Biochemist: How does an antibody grip a mostly helical surface where hydrophobic side chains lie among acids and bases, beside a loop bearing tyrosine and asparagines? That is the problem posed by this site on the fungal mitochondrial Cx9C motif-containing protein 4.

The target sequence is: MGLQDDLRTNPPCHPRACAIQDCLTKNNYNEAKCDKLIDALYECCQAFYEKNGEQAKTVSCPKPDLLRLKIKQRKEGQ

The starting antibody Fv is: VH: QVQLVQSGAEVKKPGASVKVSCKAFGYTFTGLLTHWVRQAPGQGLEWVGWILWLKDESRYAQKFQGRVTMTRDTSISTAYMELSRLRSDDTAVYYCARRSGRGGSGLGSWGQGTMVTVSS VL: DIQMTQSPSSVSASVGDRVTIACQASQYISDELNWYQQRPGKAPQLLIYKASSLQSGVPSRFSGSGSGTDFTLTINSLQPEDFATYYCQQYYTSPWTFGGGTKLEIK

In silico complex, binder last:
Amino acid sequence: MGLQDDLRTNPPCHPRACAIQDCLTKNNYNEAKCDKLIDALYECCQAFYEKNGEQAKTVSCPKPDLLRLKIKQRKEGQ
Amino acid sequence: QVQLVQSGAEVKKPGASVKVSCKAFGYTFTGLLTHWVRQAPGQGLEWVGWILWLKDESRYAQKFQGRVTMTRDTSISTAYMELSRLRSDDTAVYYCARRSGRGGSGLGSWGQGTMVTVSS
Amino acid sequence: DIQMTQSPSSVSASVGDRVTIACQASQYISDELNWYQQRPGKAPQLLIYKASSLQSGVPSRFSGSGSGTDFTLTINSLQPEDFATYYCQQYYTSPWTFGGGTKLEIK
Repeated sequence: MGLQDDLRTNPPCHPRACAIQDCLTKNNYNEAKCDKLIDALYECCQAFYEKNGEQAKTVSCPKPDLLRLKIKQRKEGQ
Repeated sequence: QVQLVQSGAEVKKPGASVKVSCKAFGYTFTGLLTHWVRQAPGQGLEWVGWILWLKDESRYAQKFQGRVTMTRDTSISTAYMELSRLRSDDTAVYYCARRSGRGGSGLGSWGQGTMVTVSS
Repeated sequence: DIQMTQSPSSVSASVGDRVTIACQASQYISDELNWYQQRPGKAPQLLIYKASSLQSGVPSRFSGSGSGTDFTLTINSLQPEDFATYYCQQYYTSPWTFGGGTKLEIK
């Protein structure tokens, strides 16, 4: 699904969180096998805060400071 | 780095229960899995189980099934592990740990550990 | 469950030595193996993930290799801070399992 569609769900970015859950279930909760989906969630979360401001909230996304930390940590090793 | 701070040491009698907490310090607890790992004195690391943050779902190592319960309170960014019907061989340091970084399922963030001593 | 067997259980070495620690899985685990370092009285620290990738902040004297069932951790030119216990751990399937550990002591 496209990014703009996922920003308009209730809660915002929820389909991307659900995709991670499905991937974990299928892969014995090996988080590394779901990395592309985790990246996709964080992409949606960045766009959510850019569009709605950093005071906005969705249960699907970490708070802005944690989101920045998670993205930084995930770029390590590139 | 995620900072994980655990509750203090506990001394328990056989048959009692213990509940250890693990707080993600400085932000809302939003990671995927929190693992619990224990280490008896002078022994190796033993995986106890995990709890999934997004959905209140957990899985335990077979030897703990029926005696361990893992829960979480998202409002205070805290995970819990409760172990019941304690025995002397449950004496160990109990760690919470979480995955960190991209590219691996390695547990890169660890709490300081909680010593649980079970003695009569 | 996948059994992880480490060897040796302990090793004595001098600063500057090269040390190799082995880890064998009871069944195929691809490259889904981590290495941890644990200093006395401290929590484990992730050293290597995915068999051969160094965790951020880990010195380049540490390296990991292997796939399938046979893995090694190599420490080149040991430093005083490397005297610790080392654990391998598979994450190929639940339950996650650790090796028994290898204690590295100063000679």

Structural biologist: It has to cover the greasy groups while giving the polar ones partners. Every structure and outcome we discuss is computed, not measured. Binder residues are labelled heavy or light, and numbering runs sequentially along each chain.

Biochemist: The first round changes heavy Thr28 to Asp, heavy Glu57 to Arg and light Glu32 to Thr. The threonine grazes target Lys63, while the glutamates hydrogen-bond to target Tyr29 and Asn30, respectively. Does this improve binding?

Structural biologist: No, predicted binding is worse, and the starting design stays. No reliable pose emerges. Losing the glutamates' hydrogen bonds is a plausible cause, but the mutations cannot be separated.

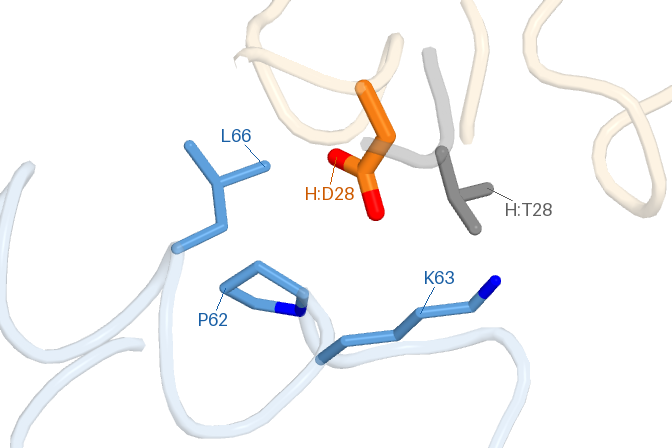
Heavy Thr28 to Asp near target Pro62, Lys63 and Leu66, with the old side chain gray, the new one orange and target residues blue. Here and below, any dashes link polar atoms that lie close in one sampled model; the text counts only contacts that most of the models share.

Biochemist: In CDR-H3, heavy Arg102 lies against target Arg74, and heavy Ser105 hydrogen-bonds to target Asn30. Would Arg102 to Tyr with Ser105 to Asn disrupt binding?

Structural biologist: No, it enhances modelled binding and becomes the current lead. The tyrosine contacts target Asp35, Arg74, Gly77 and Gln78. The asparagine bonds to target Asn30 and the backbone of Glu31 and Ala32, although light Tyr91 leaves Asn30. Relieving repulsion between the arginines may help, as may the added bonds.

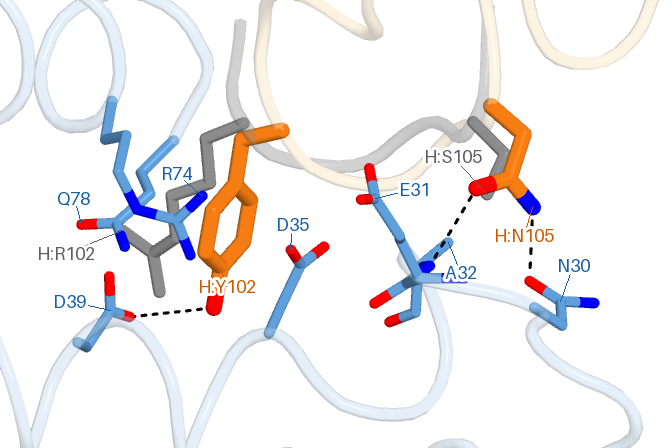
Heavy Arg102 to Tyr and Ser105 to Asn, with target Asn30, Glu31, Ala32, Asp35 and Arg74.

Biochemist: Heavy Tyr27 brushes target Pro62, Lys63 and Leu66. Heavy Arg99 rests on target Glu31 and Ala32 and salt-bridges Asp35, though close to Arg74. Should Tyr27 to Arg with Arg99 to Leu be avoided?

Structural biologist: Yes, predicted binding drops sharply, and the complex cannot be placed with confidence. I suspect the missing salt bridge, since leucine offers the target's acids no partner.

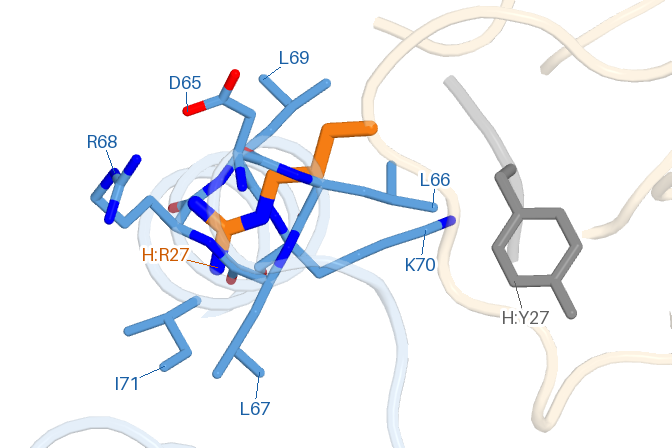
Heavy Tyr27 to Arg, overlaid on the earlier pose, near target Leu66, Leu69 and Lys70.

Biochemist: Heavy Leu32 sits against target Ile38, and heavy Tyr102 against target Asp35, Arg74, Gly77 and Gln78. Is Leu32 to Asn with Tyr102 to His likely to make the binder stickier?

Structural biologist: No, it is expected to be far less sticky. There is no trustworthy pose to inspect, but a polar amide is probably a poor neighbor for isoleucine, and histidine offers less surface than tyrosine.

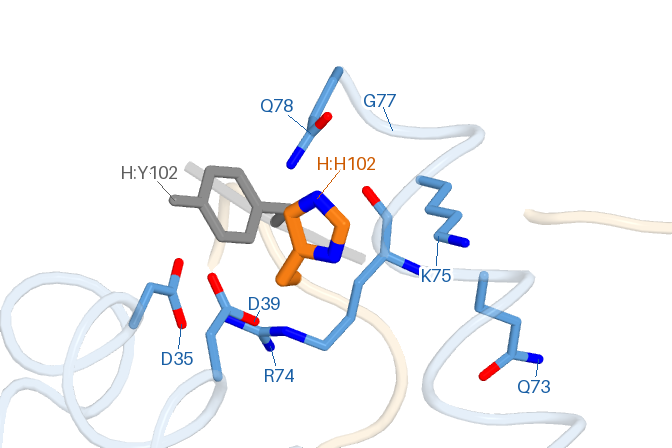
Heavy Tyr102 to His, with target Asp35, Asp39, Arg74 and Gln78.

Biochemist: In CDR-L3, light Ser94 and Pro95 make no consistent target contact. Does Ser94 to Ala with Pro95 to Arg give better affinity than the current lead has?

Structural biologist: Yes, better predicted affinity, so both carry forward. The alanine just reaches target Asn28 and Tyr29, the arginine finds no lasting partner, and heavy Tyr27 gains contact with target Lys70. These contacts hardly explain the gain; replacing proline might let the loop settle differently.

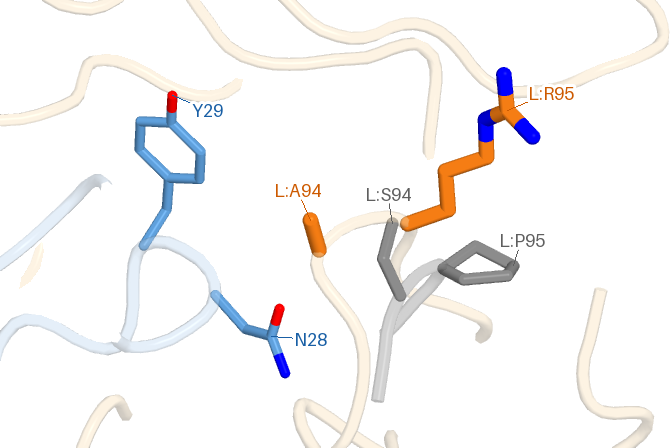
Light Ser94 to Ala and Pro95 to Arg, with target Asn28 and Tyr29.

Biochemist: Next come heavy Leu33 to Met, Leu54 to Phe and Glu57 to Tyr. Leu33 contacts target Tyr29 and Glu31, bonding to the latter through its backbone. Leu54 meets target Ala17 and Gln21, and Glu57 hydrogen-bonds to target Tyr29. Does binding improve?

Structural biologist: No, computed binding worsens. The methionine touches target Leu24 and Tyr29, the phenylalanine target Ile20, and the tyrosine target Tyr29. The hydrogen bonds you mention disappear, and the new packing apparently fails to compensate.

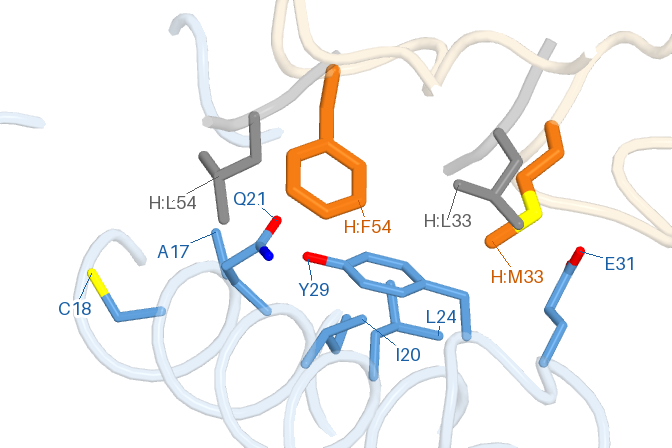
Heavy Leu33 to Met and Leu54 to Phe, with target Ile20, Leu24, Tyr29 and Glu31.

Biochemist: Heavy Phe29 skims target Val59 through Pro62, heavy Gly101 target Arg74, and light Ala94 target Asn28 and Tyr29. Would Phe29 to Gly, Gly101 to Gln and Ala94 to Leu disrupt binding?

Structural biologist: No, predicted binding looks undisturbed, and the current lead stays. In a shifted pose, the new glycine's backbone bonds to target Lys70, the leucine presses against target Asn28 and Tyr29, and the glutamine has no regular partner. Heavy Leu33 loses its bond to target Glu31, so gains and losses may cancel.

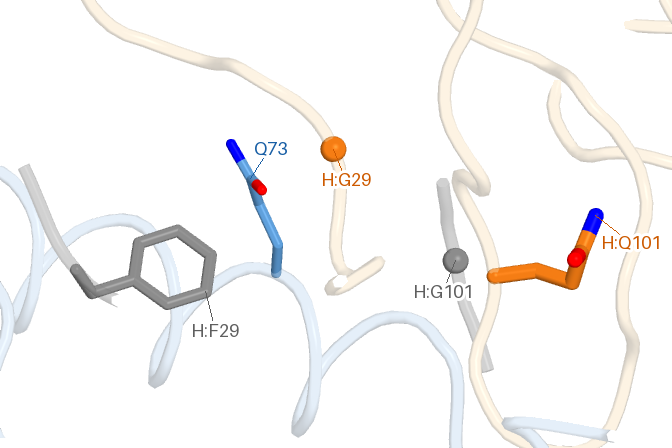
Heavy Phe29 to Gly and Gly101 to Gln, with the old binder overlaid on the new pose and target Gln73 drawn.

Biochemist: Heavy Gly101 only grazes target Arg74, and heavy Gly108 has no stable contact. Should Gly101 to Lys with Gly108 to Asp be avoided?

Structural biologist: Not necessarily; the pair is modelled as neutral, though not kept. Neither new side chain engages the target steadily, which may be why. The pose moves, bringing heavy Leu52 onto target Leu24 but taking heavy Leu33 off target Tyr29.

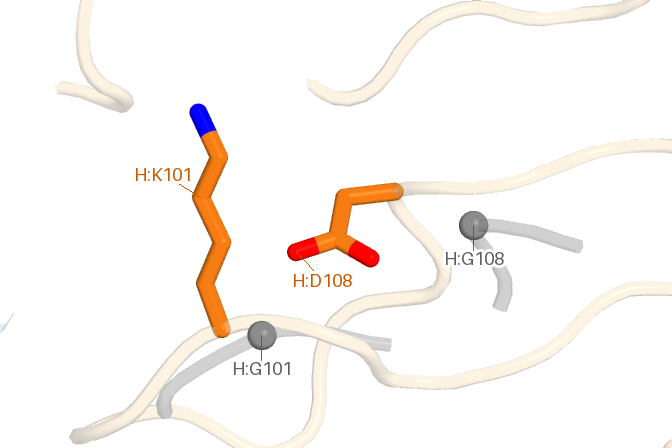
Heavy Gly101 to Lys and Gly108 to Asp, with no target residue near enough to draw.

Biochemist: Heavy Leu33 and Trp50 both lie against target Tyr29, with the leucine also holding target Glu31, and heavy Lys55 meets target Gln21. Are Leu33 to Gly, Trp50 to Arg and Lys55 to Gly likely to make the binder stickier?

Structural biologist: No, the prediction is much less sticky, with no dependable pose. Stripping away the hydrophobic surroundings of target Tyr29 is a likely reason.

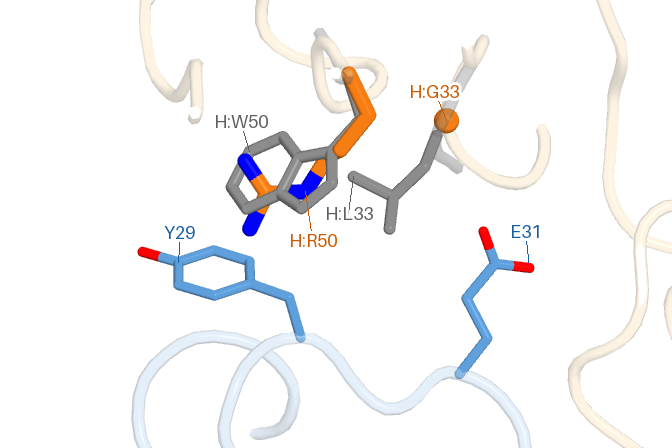
Heavy Leu33 to Gly and Trp50 to Arg, overlaid on the earlier pose, with target Tyr29 and Glu31.

Biochemist: Heavy Tyr102 contacts target Asp35 and Arg74 and hydrogen-bonds to Gln78, while heavy Gly104 brushes target Ala32. Does Tyr102 to Asp with Gly104 to Phe give better affinity than the current lead has?

Structural biologist: No, poorer predicted affinity. The pose shifts, and the aspartate salt-bridges target Arg74 but sits near target Asp35. The phenylalanine still only brushes that alanine. Repulsion between the acids and loss of the tyrosine ring may outweigh the bridge.

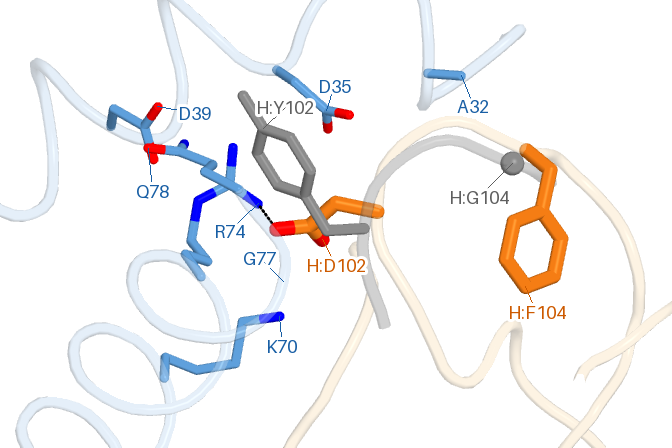
Heavy Tyr102 to Asp and Gly104 to Phe, with target Ala32, Asp35 and Arg74.

Biochemist: Heavy Asn105 bonds to target Asn30 and the backbone of Glu31 and Ala32, whereas light Arg95 has no steady partner. Does Asn105 to Ser with Arg95 to Ile improve binding?

Structural biologist: No, it computes as roughly neutral and is not adopted. The serine merely skims target Asn30 and Ala32, and the isoleucine makes no lasting contact. As the pose shifts, the backbone of light Tyr92 bonds to target Asn28, perhaps offsetting the lost bonds.

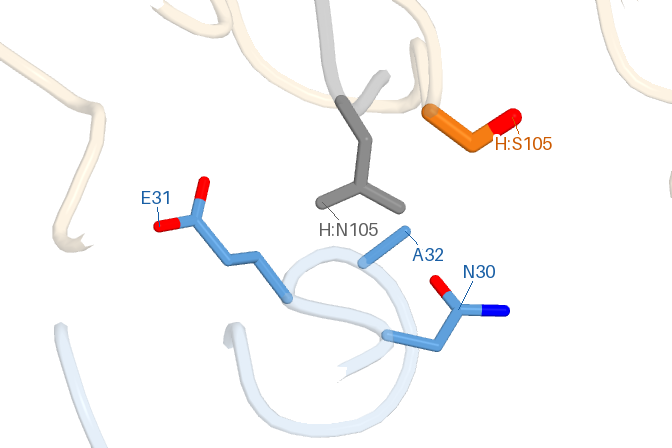
Heavy Asn105 to Ser, with target Asn30, Glu31 and Ala32.

Biochemist: Heavy Phe29 lightly touches target Val59 through Pro62. Heavy Leu32 and Arg99 both contact target Glu31, and the arginine salt-bridges target Asp35. Would Phe29 to Pro, Leu32 to Lys and Arg99 to Asn disrupt binding?

Structural biologist: Yes, modelled binding is severely disrupted. The asparagine hydrogen-bonds to target Glu31, but the salt bridge is gone. The lysine scarcely reaches that glutamate, and the proline has no consistent contact. A short neutral amide probably cannot replace arginine here, though the other mutations may share the blame.

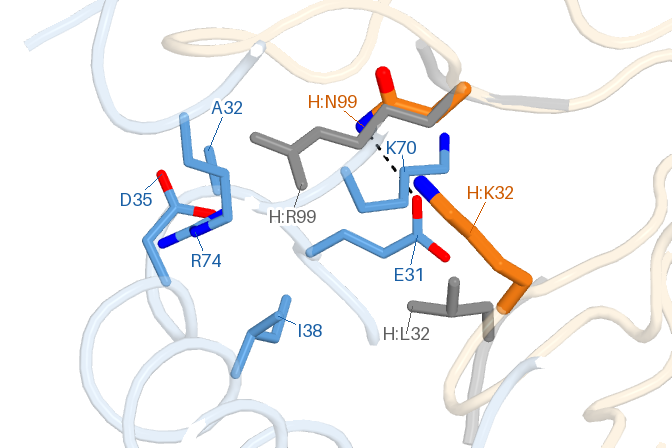
Heavy Arg99 to Asn and Leu32 to Lys, with target Glu31, Asp35 and Ile38.

Biochemist: Heavy Gly26 grazes target Leu66, and heavy Arg99 holds target Glu31, Ala32 and Asp35. Should Gly26 to Ala with Arg99 to Tyr be avoided?

Structural biologist: Yes, predicted binding falls steeply, leaving no credible pose. Leucine, asparagine and tyrosine at heavy 99 all accompany large losses, which suggests that its positive charge matters, although none is tried alone.

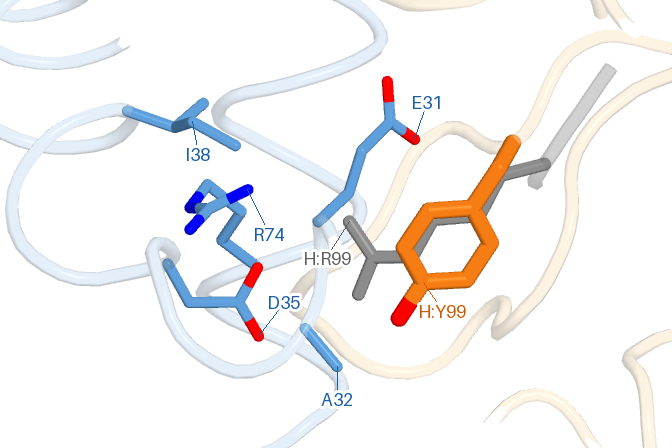
Heavy Arg99 to Tyr, with target Glu31, Ala32, Asp35 and Arg74.

Biochemist: Consider heavy Thr30 to Tyr, Tyr102 to Trp and Asn105 to Ser. The old residues respectively skim target Val59, contact target Asp35, Arg74 and Gln78, and bond to target Asn30 through Ala32. Is the binder likely to get stickier?

Structural biologist: No, it is expected to be about unchanged, so the current lead stands. In a shifted pose, the new tyrosine meets target Gln73, the tryptophan meets target Gln78, and the serine bonds to target Asn30 and the Ala32 backbone. It looks like an even exchange of contacts.

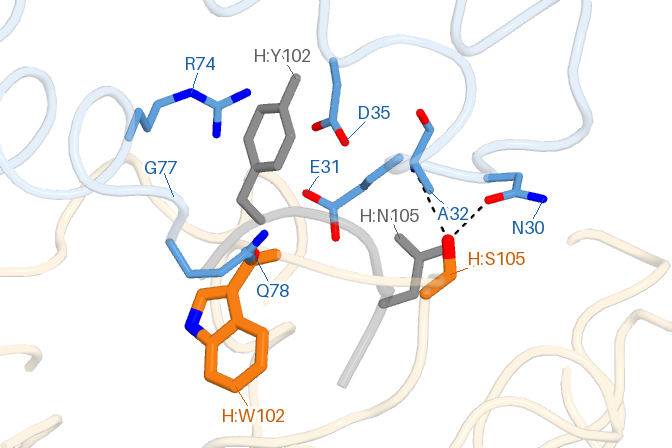
Heavy Tyr102 to Trp and Asn105 to Ser, with target Asn30, Ala32, Asp35 and Gln78.

Biochemist: Heavy Leu33 contacts target Tyr29 and Glu31, while heavy Gly101 and Gly104 just reach target Arg74 and Ala32, respectively. Do Leu33 to Phe, Gly101 to Lys and Gly104 to Thr give better affinity than the current lead has?

Structural biologist: Yes, better computed affinity, and this becomes the current lead. The phenylalanine spans target Leu24, Tyr29 and Glu31, while the lysine and threonine make little contact. The pose shifts: heavy Leu32 takes over the backbone bond to target Glu31, and heavy Leu52 and Leu54 meet target Leu24 and Ile20. Fuller hydrophobic coverage may explain the gain, but the ring's contribution is not isolated.

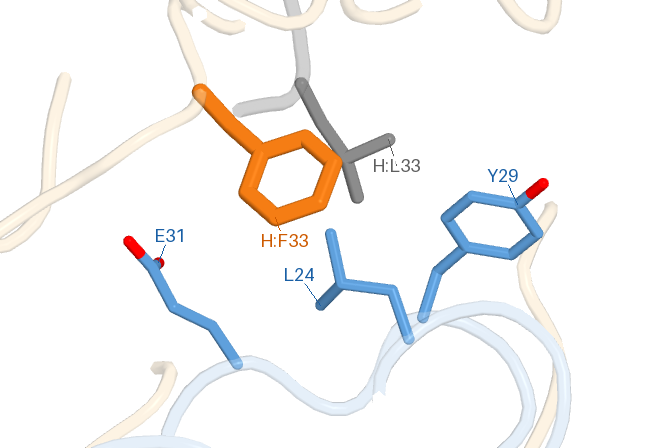
Heavy Leu33 to Phe, with target Leu24, Tyr29 and Glu31.

Biochemist: The backbone of heavy Gly103 bonds to target Asp35. Light Glu32 hydrogen-bonds to target Asn30 and salt-bridges target Lys33. Does Gly103 to Arg with Glu32 to Met improve binding?

Structural biologist: No, it makes predicted binding far worse. The arginine keeps the backbone bond and adds a bond to the backbone of target Gly77, but the methionine only grazes the glutamate's former partners. Losing that carboxylate seems the likelier cause, though replacing glycine could also strain the loop.

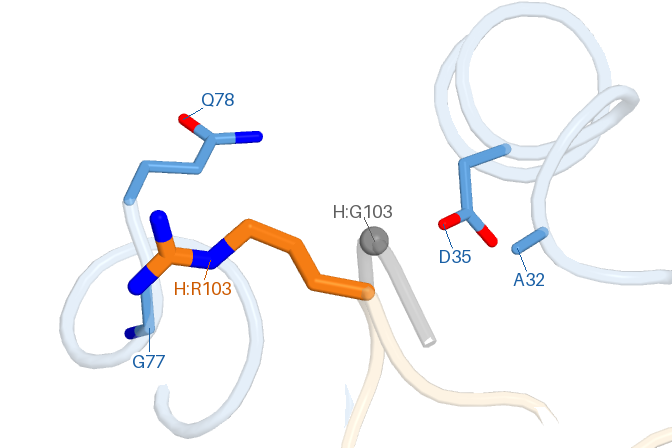
Heavy Gly103 to Arg, with target Ala32, Asp35, Gly77 and Gln78.

Biochemist: Heavy Leu32 rests on target Ile38 and bonds through its backbone to target Glu31, and heavy Trp50 lies against target Tyr29. Would Leu32 to His with Trp50 to Phe disrupt binding?

Structural biologist: Yes, the predicted loss is large, and no convincing pose remains. Histidine may suit the isoleucine poorly, and the smaller ring may cover less of the tyrosine.

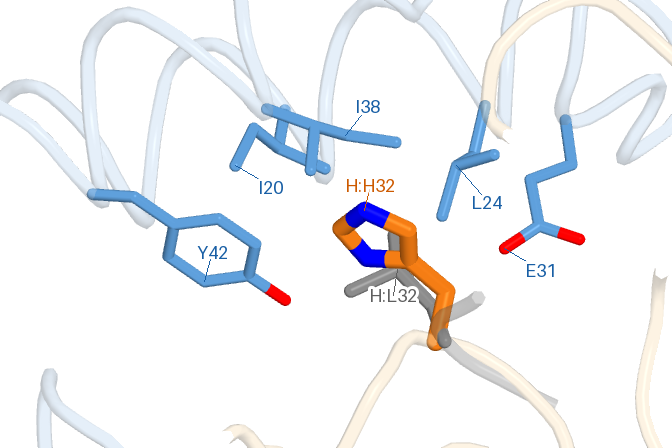
Heavy Leu32 to His, overlaid on the earlier pose, with target Leu24, Glu31, Ile38 and Tyr42.

Biochemist: Which design comes out best overall?

Structural biologist: The one carrying heavy Leu33 to Phe, Gly101 to Lys, Arg102 to Tyr, Gly104 to Thr and Ser105 to Asn, plus light Ser94 to Ala and Pro95 to Arg. It is predicted to bind far better than the start, with moderate confidence in its interface.

Its sequence is: VH: QVQLVQSGAEVKKPGASVKVSCKAFGYTFTGLFTHWVRQAPGQGLEWVGWILWLKDESRYAQKFQGRVTMTRDTSISTAYMELSRLRSDDTAVYYCARRSKYGTNGLGSWGQGTMVTVSS VL: DIQMTQSPSSVSASVGDRVTIACQASQYISDELNWYQQRPGKAPQLLIYKASSLQSGVPSRFSGSGSGTDFTLTINSLQPEDFATYYCQQYYTARWTFGGGTKLEIK

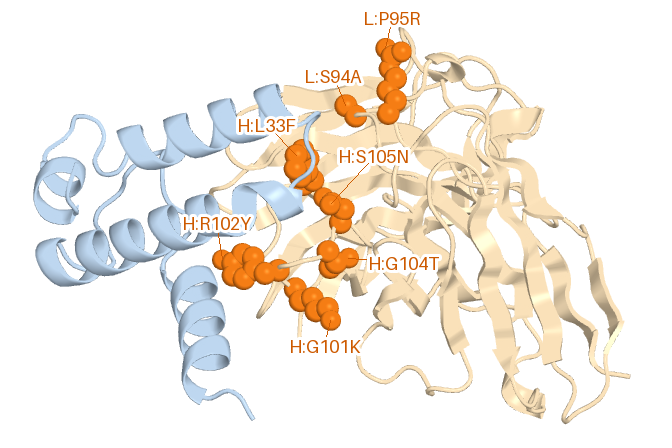
The whole final complex, with the target pale blue, the binder pale orange and side chains that differ from the start as orange spheres.

Biochemist: So what does this target want from a binder?

Structural biologist: The predictions favor hydrophobic cover beside matched charges. Aromatics at heavy 33 and 50 flank target Tyr29, while leucines at heavy 32, 52 and 54 cover target Ile38, Leu24 and Ile20. Heavy Arg99 pairs with target Glu31 and Asp35, light Glu32 with target Asn30 and Lys33, and heavy Glu57 with target Gln21 and Tyr29. Heavy 102 suits a large aromatic, its tyrosine finally bonding to target Asp39 and Lys70, and heavy 105 suits a small polar residue near target Asn30.

Heavy 101 and light 94 and 95 appear more tolerant. The predictions disfavor removing heavy Arg99 or either glutamate, putting polar residues at heavy 32, replacing heavy Trp50, or placing an acid beside target Asp35. Because the mutations come in groups, each of these preferences remains an inference.